# A minibinder against the helical face of a DUF4296 protein

One arginine of the target, a DUF4296 domain-containing protein from Bacteroidota, meets two helices of the starting minibinder, lying near both an aspartate and another arginine. Beside it runs a strip of hydrophobic side chains.

Target sequence: MRKSLVFSLWCLAALLFSCGEKVKEQPSLSNEKISHIMADLFTAEAATNGLSGYPKDSLMQVYFKQVLDMHGVSKEEYEKDLRLISNDLPRMEAIVKNAEALLSPEKKEENTENK

Starting binder, 94 residues: SRKAALRFLLNFESFRVNDLIFDVHPLNNASDDELDEETKKEIRKALKEKAKQILEDVEKLIKIFEEEGADEDDIEKLKKMAKILKEIIKELDQ

This is the structural model for those sequences.
């Protein structure tokens, strides 16, 4: 019996995985959109900084929903995208840095070019 | 910054856990007799799957927080979330 037939089956299976290999899921939202939502969430969290414990958590739940609604994004959609990005901490850090920049005077000029 | 990224992820997981608790609470009280048993079974299954998904994400985040040397109080919060999620999964299996 030839072991080359077994290798041929494995190579065919590998080719099927390569050709039908699932591309890593990509976020459905652009990094820019994710950063804008995040910037609004940072602003909302800052509004709760005088609170702690359950009152802070309760108010953040309300604000989180409101921010997503403003952007027309479902909780499930944002959740899926954040789960994908969380596996790539450098990308997450870059998105957060962009969100922080949107809140600074220097970076806000990019957002105000459409005045 | 990296601290801001980690804190955001912690707050996001906290939101997901609290949201799950509010969805599970009525099923535990058995006060919702108007739902048929097939619908209750499907809701329990969906909530269990969600709880397992969040638990996976929280456990991964704990490892990231530990690797990055994050604040011990934040790591403790994540560990408490994981414990809550495990209790929810156990209850939904009953």

Every structure and effect on binding described here comes from calculation, not experiment. Each mutant is compared with the parent sequence, the best design so far, and all replacements are in the binder.

## The charged edge

The first mutant carries E56D, at a helix 2 glutamate with no lasting target contact. It is predicted to be neutral and is not kept. The aspartate also stays clear of the target, which probably explains why.

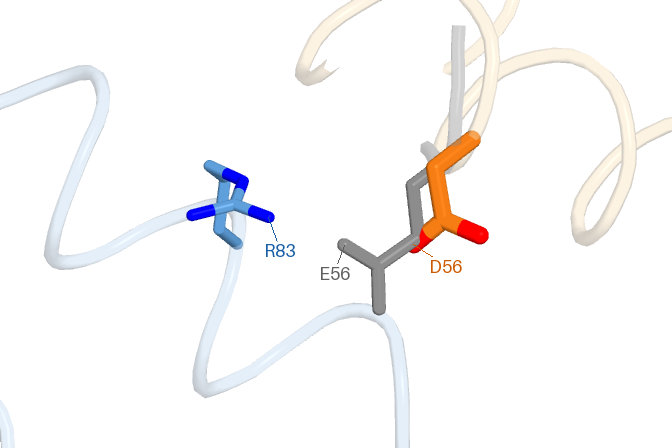
E56D with target R83, showing the old side chain in gray, the new one in orange and the target in blue. These views use one predicted model apiece and draw its polar contacts as dashes; the text follows the consensus of the predictions, so the two can differ.

Next, E56D is paired with D57E, at an aspartate that forms a salt bridge with target R83. Computed binding goes down. E57 still touches R83, but the bridge is gone. Since E56D alone is neutral, the extra methylene at 57 probably misplaces the carboxylate.

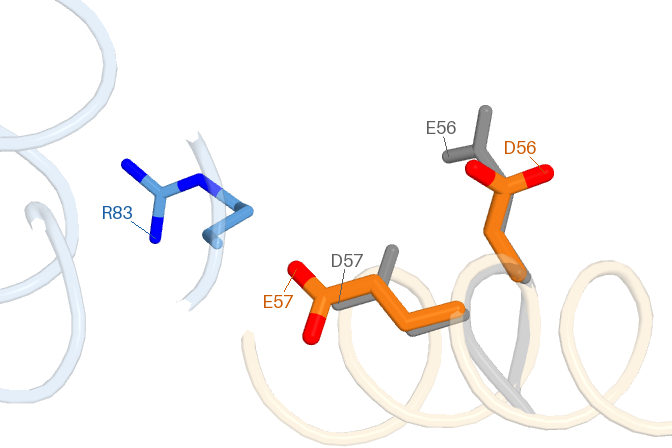
D57E and E56D with target R83, the old binder laid onto the new pose.

L6I and R16Y replace a leucine that grazes target L89 and an arginine that pairs with target E79, close to the like charge of R83. The calculation is indifferent, and neither is retained. I6 makes no steady contact, while Y16 rests against target F64, K75 and E79 and hydrogen-bonds to the K75 backbone, perhaps offsetting the lost salt bridge.

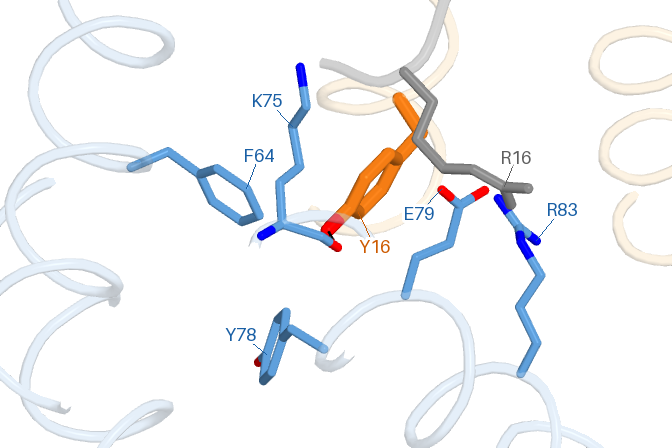
R16Y with target F64, K75, Y78, E79 and R83.

D19S replaces a helix 1 aspartate that is salt-bridged to target K75. The modelled interaction gets stronger, and S19 enters the parent sequence. Serine hydrogen-bonds to K75, and binder A5, L6 and F22 gain contacts with target M92, L89 and Y54, respectively, although binder F8 and F12 lose some. The benefit may come from the helix settling differently.

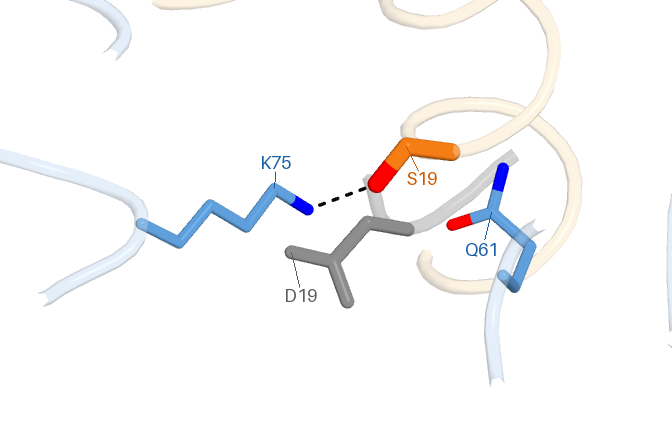
D19S with target Q61 and K75.

## The face of helix 1 and its flank

F15M, R16L and Q53M come together. Binder F15 lies against target Q61 and F64, while R16 and Q53 both touch target R83. The calculation strongly disfavors this mutant. M15 keeps only F64, L16 contacts target E79, and M53 scarcely reaches R83. Losing the broad aromatic ring is a plausible cost, but the three effects cannot be separated.

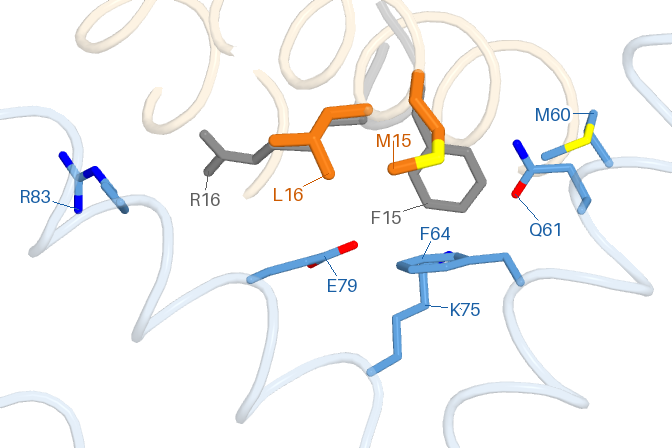
F15M and R16L with target M60, Q61, F64, K75, E79 and R83.

L6V, L9M and F22L alter three hydrophobic contacts: L6 with target L89, L9 with target S86 and M92, and F22 with target Y54, D57, S58 and Q61. Computed binding drops sharply. M9 keeps its partners, but V6 loses L89 and L22 holds only Y54 and Q61. The smaller side chains may cover too little surface, though neither is tested alone.

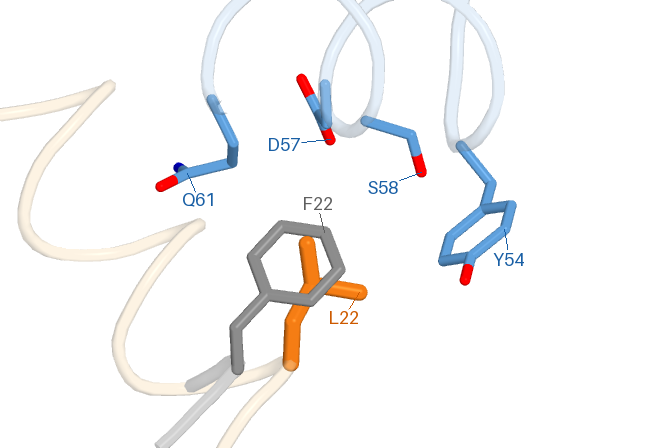
F22L with target Y54, D57, S58 and Q61.

On the flanking helix 2, K50Y replaces a lysine that forms a salt bridge with target E79. The predicted effect is neutral, so K50 stays. The tyrosine leans on E79 and hydrogen-bonds to it, apparently an even trade for the charge pair.

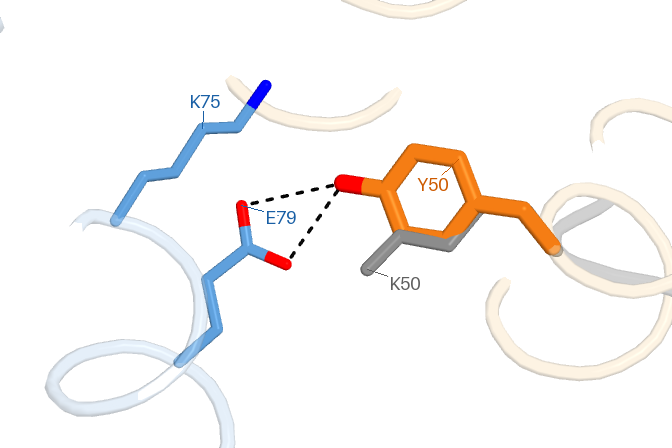
K50Y with target K75 and E79.

## The N-terminal end, the hydrophobic pocket and the K75 patch

The next mutant combines R2Y, F8W and S19Q. R2 touches target L89 and is salt-bridged to E93, F8 occupies a pocket of target M38, F42, L82, M92 and V96, and S19 hydrogen-bonds to target K75. The combination is computed to be favorable, and all three are carried forward.

Y2 lies across target L89, P90 and E93, while W8 and Q19 keep their predecessors' partners. The backbones of binder A4 and A5 now hydrogen-bond to E93, and A4 meets V96. Exposed amides at the start of a helix suit a carboxylate, so better seating there may contribute, although this mutant alone cannot assign credit.

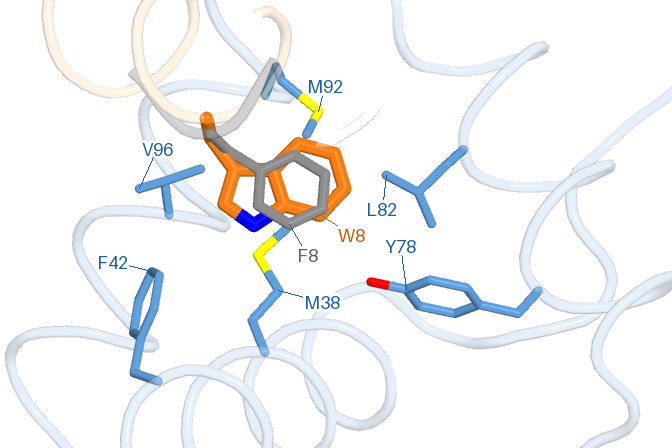
F8W with target M38, F42, Y78, L82, M92 and V96.

A4K and L6K replace an alanine beside target E93, V96 and K97 and a leucine resting on target L89. The modelled interaction gets weaker. K4 keeps the alanine's contacts and adds a salt bridge to target E100, whereas K6 only brushes L89. An exposed charge pair may not repay the lost hydrophobic contact.

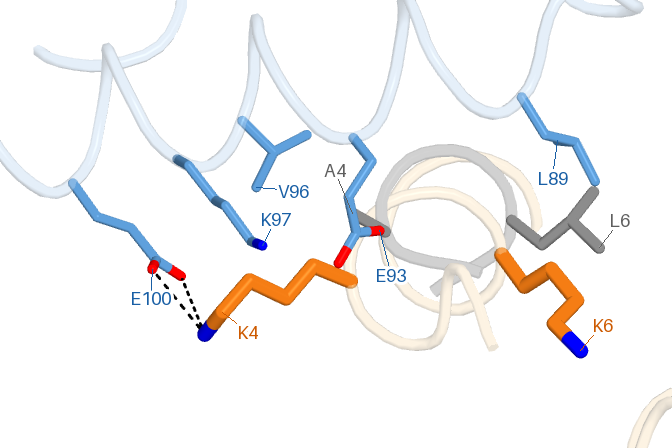
A4K and L6K with target L89, E93, V96, K97 and E100.

Q19S returns serine to a position where glutamine hydrogen-bonds to target K75. This is predicted to be strongly deleterious. S19 bonds to both Q61 and K75 of the target, so local contacts do not explain the loss. Farther away, binder Y2 loses P90 and binder A4 loses E93 and V96. Although serine outperforms aspartate in the earlier background, glutamine seems to support a better placement of the helix here.

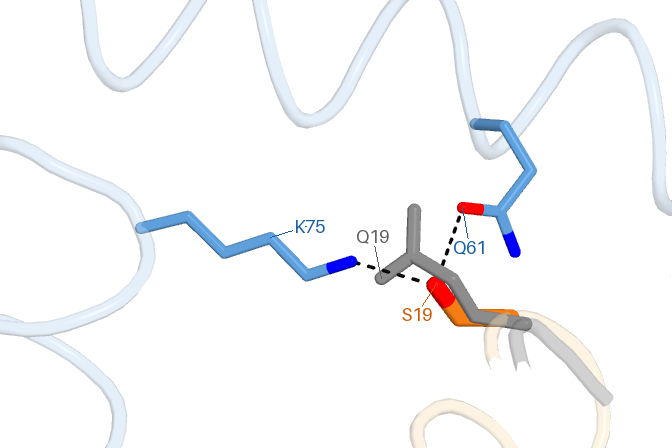
Q19S with target Q61 and K75.

W8Y and K50Y change the tryptophan in the hydrophobic pocket and the lysine paired with target E79. Computed binding goes up, and both join the parent sequence. Y8 gives up target M92 but hydrogen-bonds to target Y78. Y50 bonds to target K75 and E79, and binder F12 gains contacts with target F64 and Y78.

Because K50Y alone is neutral in an earlier parent sequence, Y8 is the likelier contributor, offering the pocket both a ring and a hydroxyl. The two replacements could also cooperate.

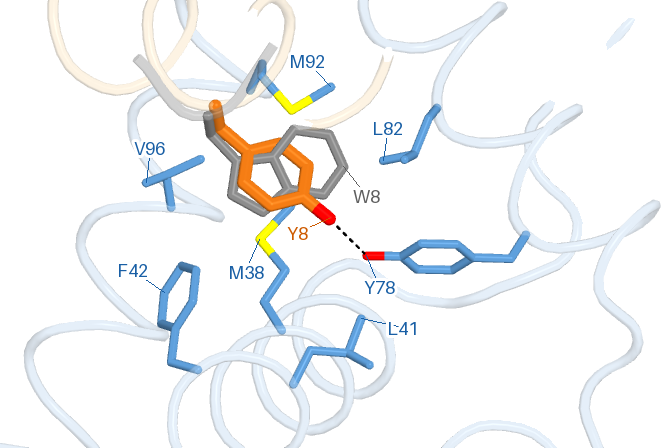
W8Y with target M38, L41, F42, Y78, L82, M92 and V96.

Y2R exchanges the ring lying over target L89, P90 and E93 for the original arginine. The modelled interaction becomes much weaker. R2 regains the E93 salt bridge but misses P90, and binder A4 loses its contacts with target E93, V96 and K97. Aromatic rings sit well on proline, and this one probably helps seat the start of the helix.

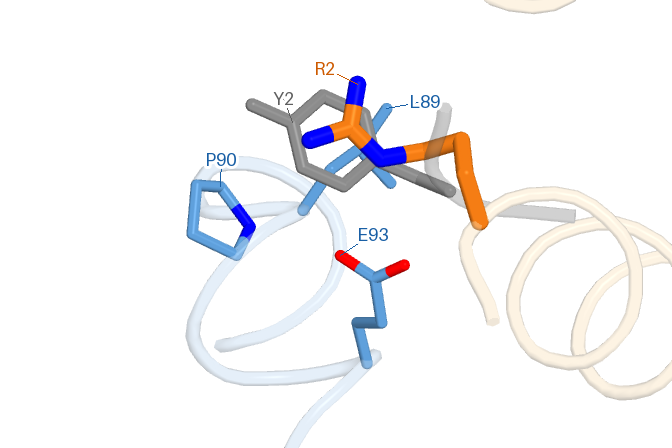
Y2R with target L89, P90 and E93.

Another mutant joins Y2R, at that same patch, to Q19D and Y50E. In the parent sequence, Q19 now touches target Q61, and Y50 bonds to target K75 and E79. The set is computed to be highly unfavorable. R2 and D19 form salt bridges with E93 and K75, but binder A4 again loses its contacts and E50 hardly reaches K75. Y2R could account for the drop by itself, leaving the other effects uncertain.

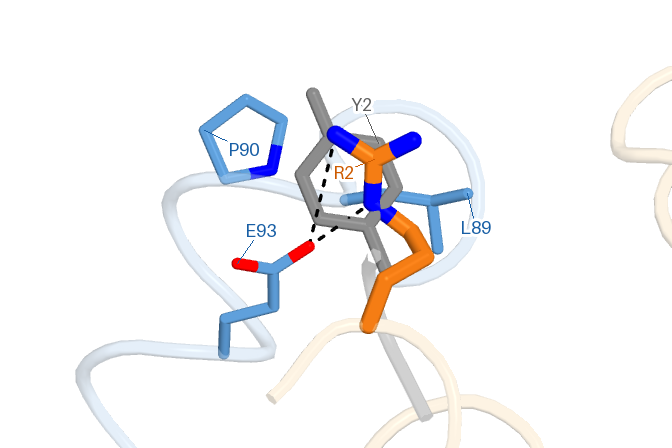
Y2R in the triple mutant, with target L89, P90 and E93.

## Outward and inward positions on the helices

S14G removes a helix 1 side chain that has no stable contact with the target. Computed binding is essentially unchanged, and serine stays. Glycine makes no contact either, consistent with a position outside the interface.

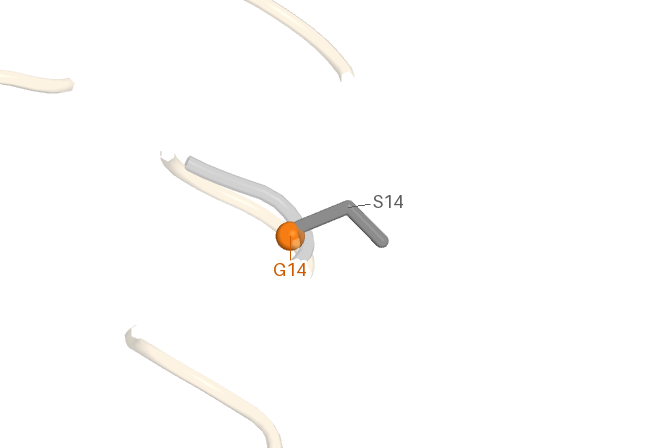
S14G, with no target residue close enough to draw.

A5R replaces an alanine that sits against target M92 and E93 and bonds to E93 through its backbone. The mutant is heavily disfavored by the calculation. It cannot be placed reliably on the target, so its contacts are unknown. Arginine is probably too bulky for a space that fits a methyl group.

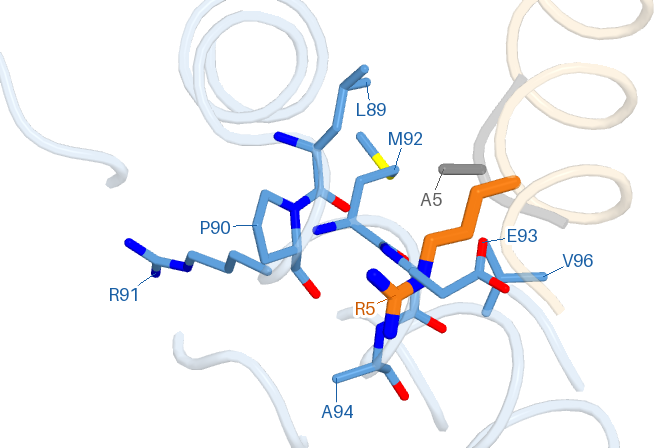
A5R laid onto the earlier design's pose, with target residues including L89, M92, E93 and V96.

Y8L and I64Y change the pocket tyrosine bonded to target Y78 and a helix 2 isoleucine touching target L89. The pair is predicted to be severely deleterious. No dependable bound arrangement emerges. Leucine may underfill the pocket, tyrosine may crowd L89, or both.

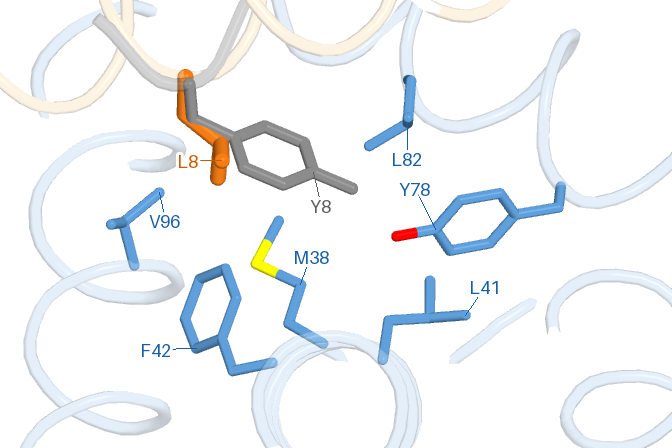
Y8L laid onto the earlier design's pose, with target M38, L41, F42, Y78, L82 and V96.

## The whole interface

The best design carries R2Y, F8Y, D19Q and K50Y, and its predicted binding is far stronger than that of the starting binder.

Final sequence: SYKAALRYLLNFESFRVNQLIFDVHPLNNASDDELDEETKKEIRKALKEYAKQILEDVEKLIKIFEEEGADEDDIEKLKKMAKILKEIIKELDQ

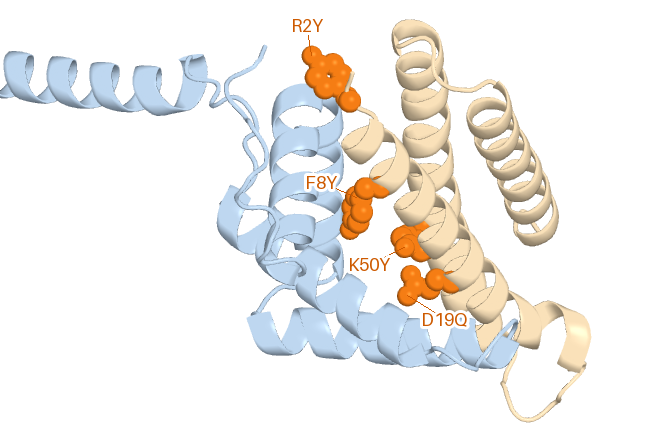
The final complex, with the target in pale blue, the binder in pale orange and side chains that differ from the start as orange spheres.

The predictions favor a row of aromatic side chains along binder helix 1 and the loop before it: Y2 over target P90, Y8 in the pocket bonded to target Y78, F12 and F15 around target F64, and F22 against target Y54. Small A4 and A5 appear to let the backbone approach target E93, while L6 and L9 add hydrophobic contact. On the polar edge, the calculations favor glutamine at 19 and aspartate at 57, and accept tyrosine at 50.

Single replacements support Y2, A5 and Q19 most directly; the other preferences rest on combined mutants or contacts alone. The predictions argue against a large charged residue at 5, against replacing the contacting rings with aliphatic side chains, and against giving up close packing to gain a salt bridge.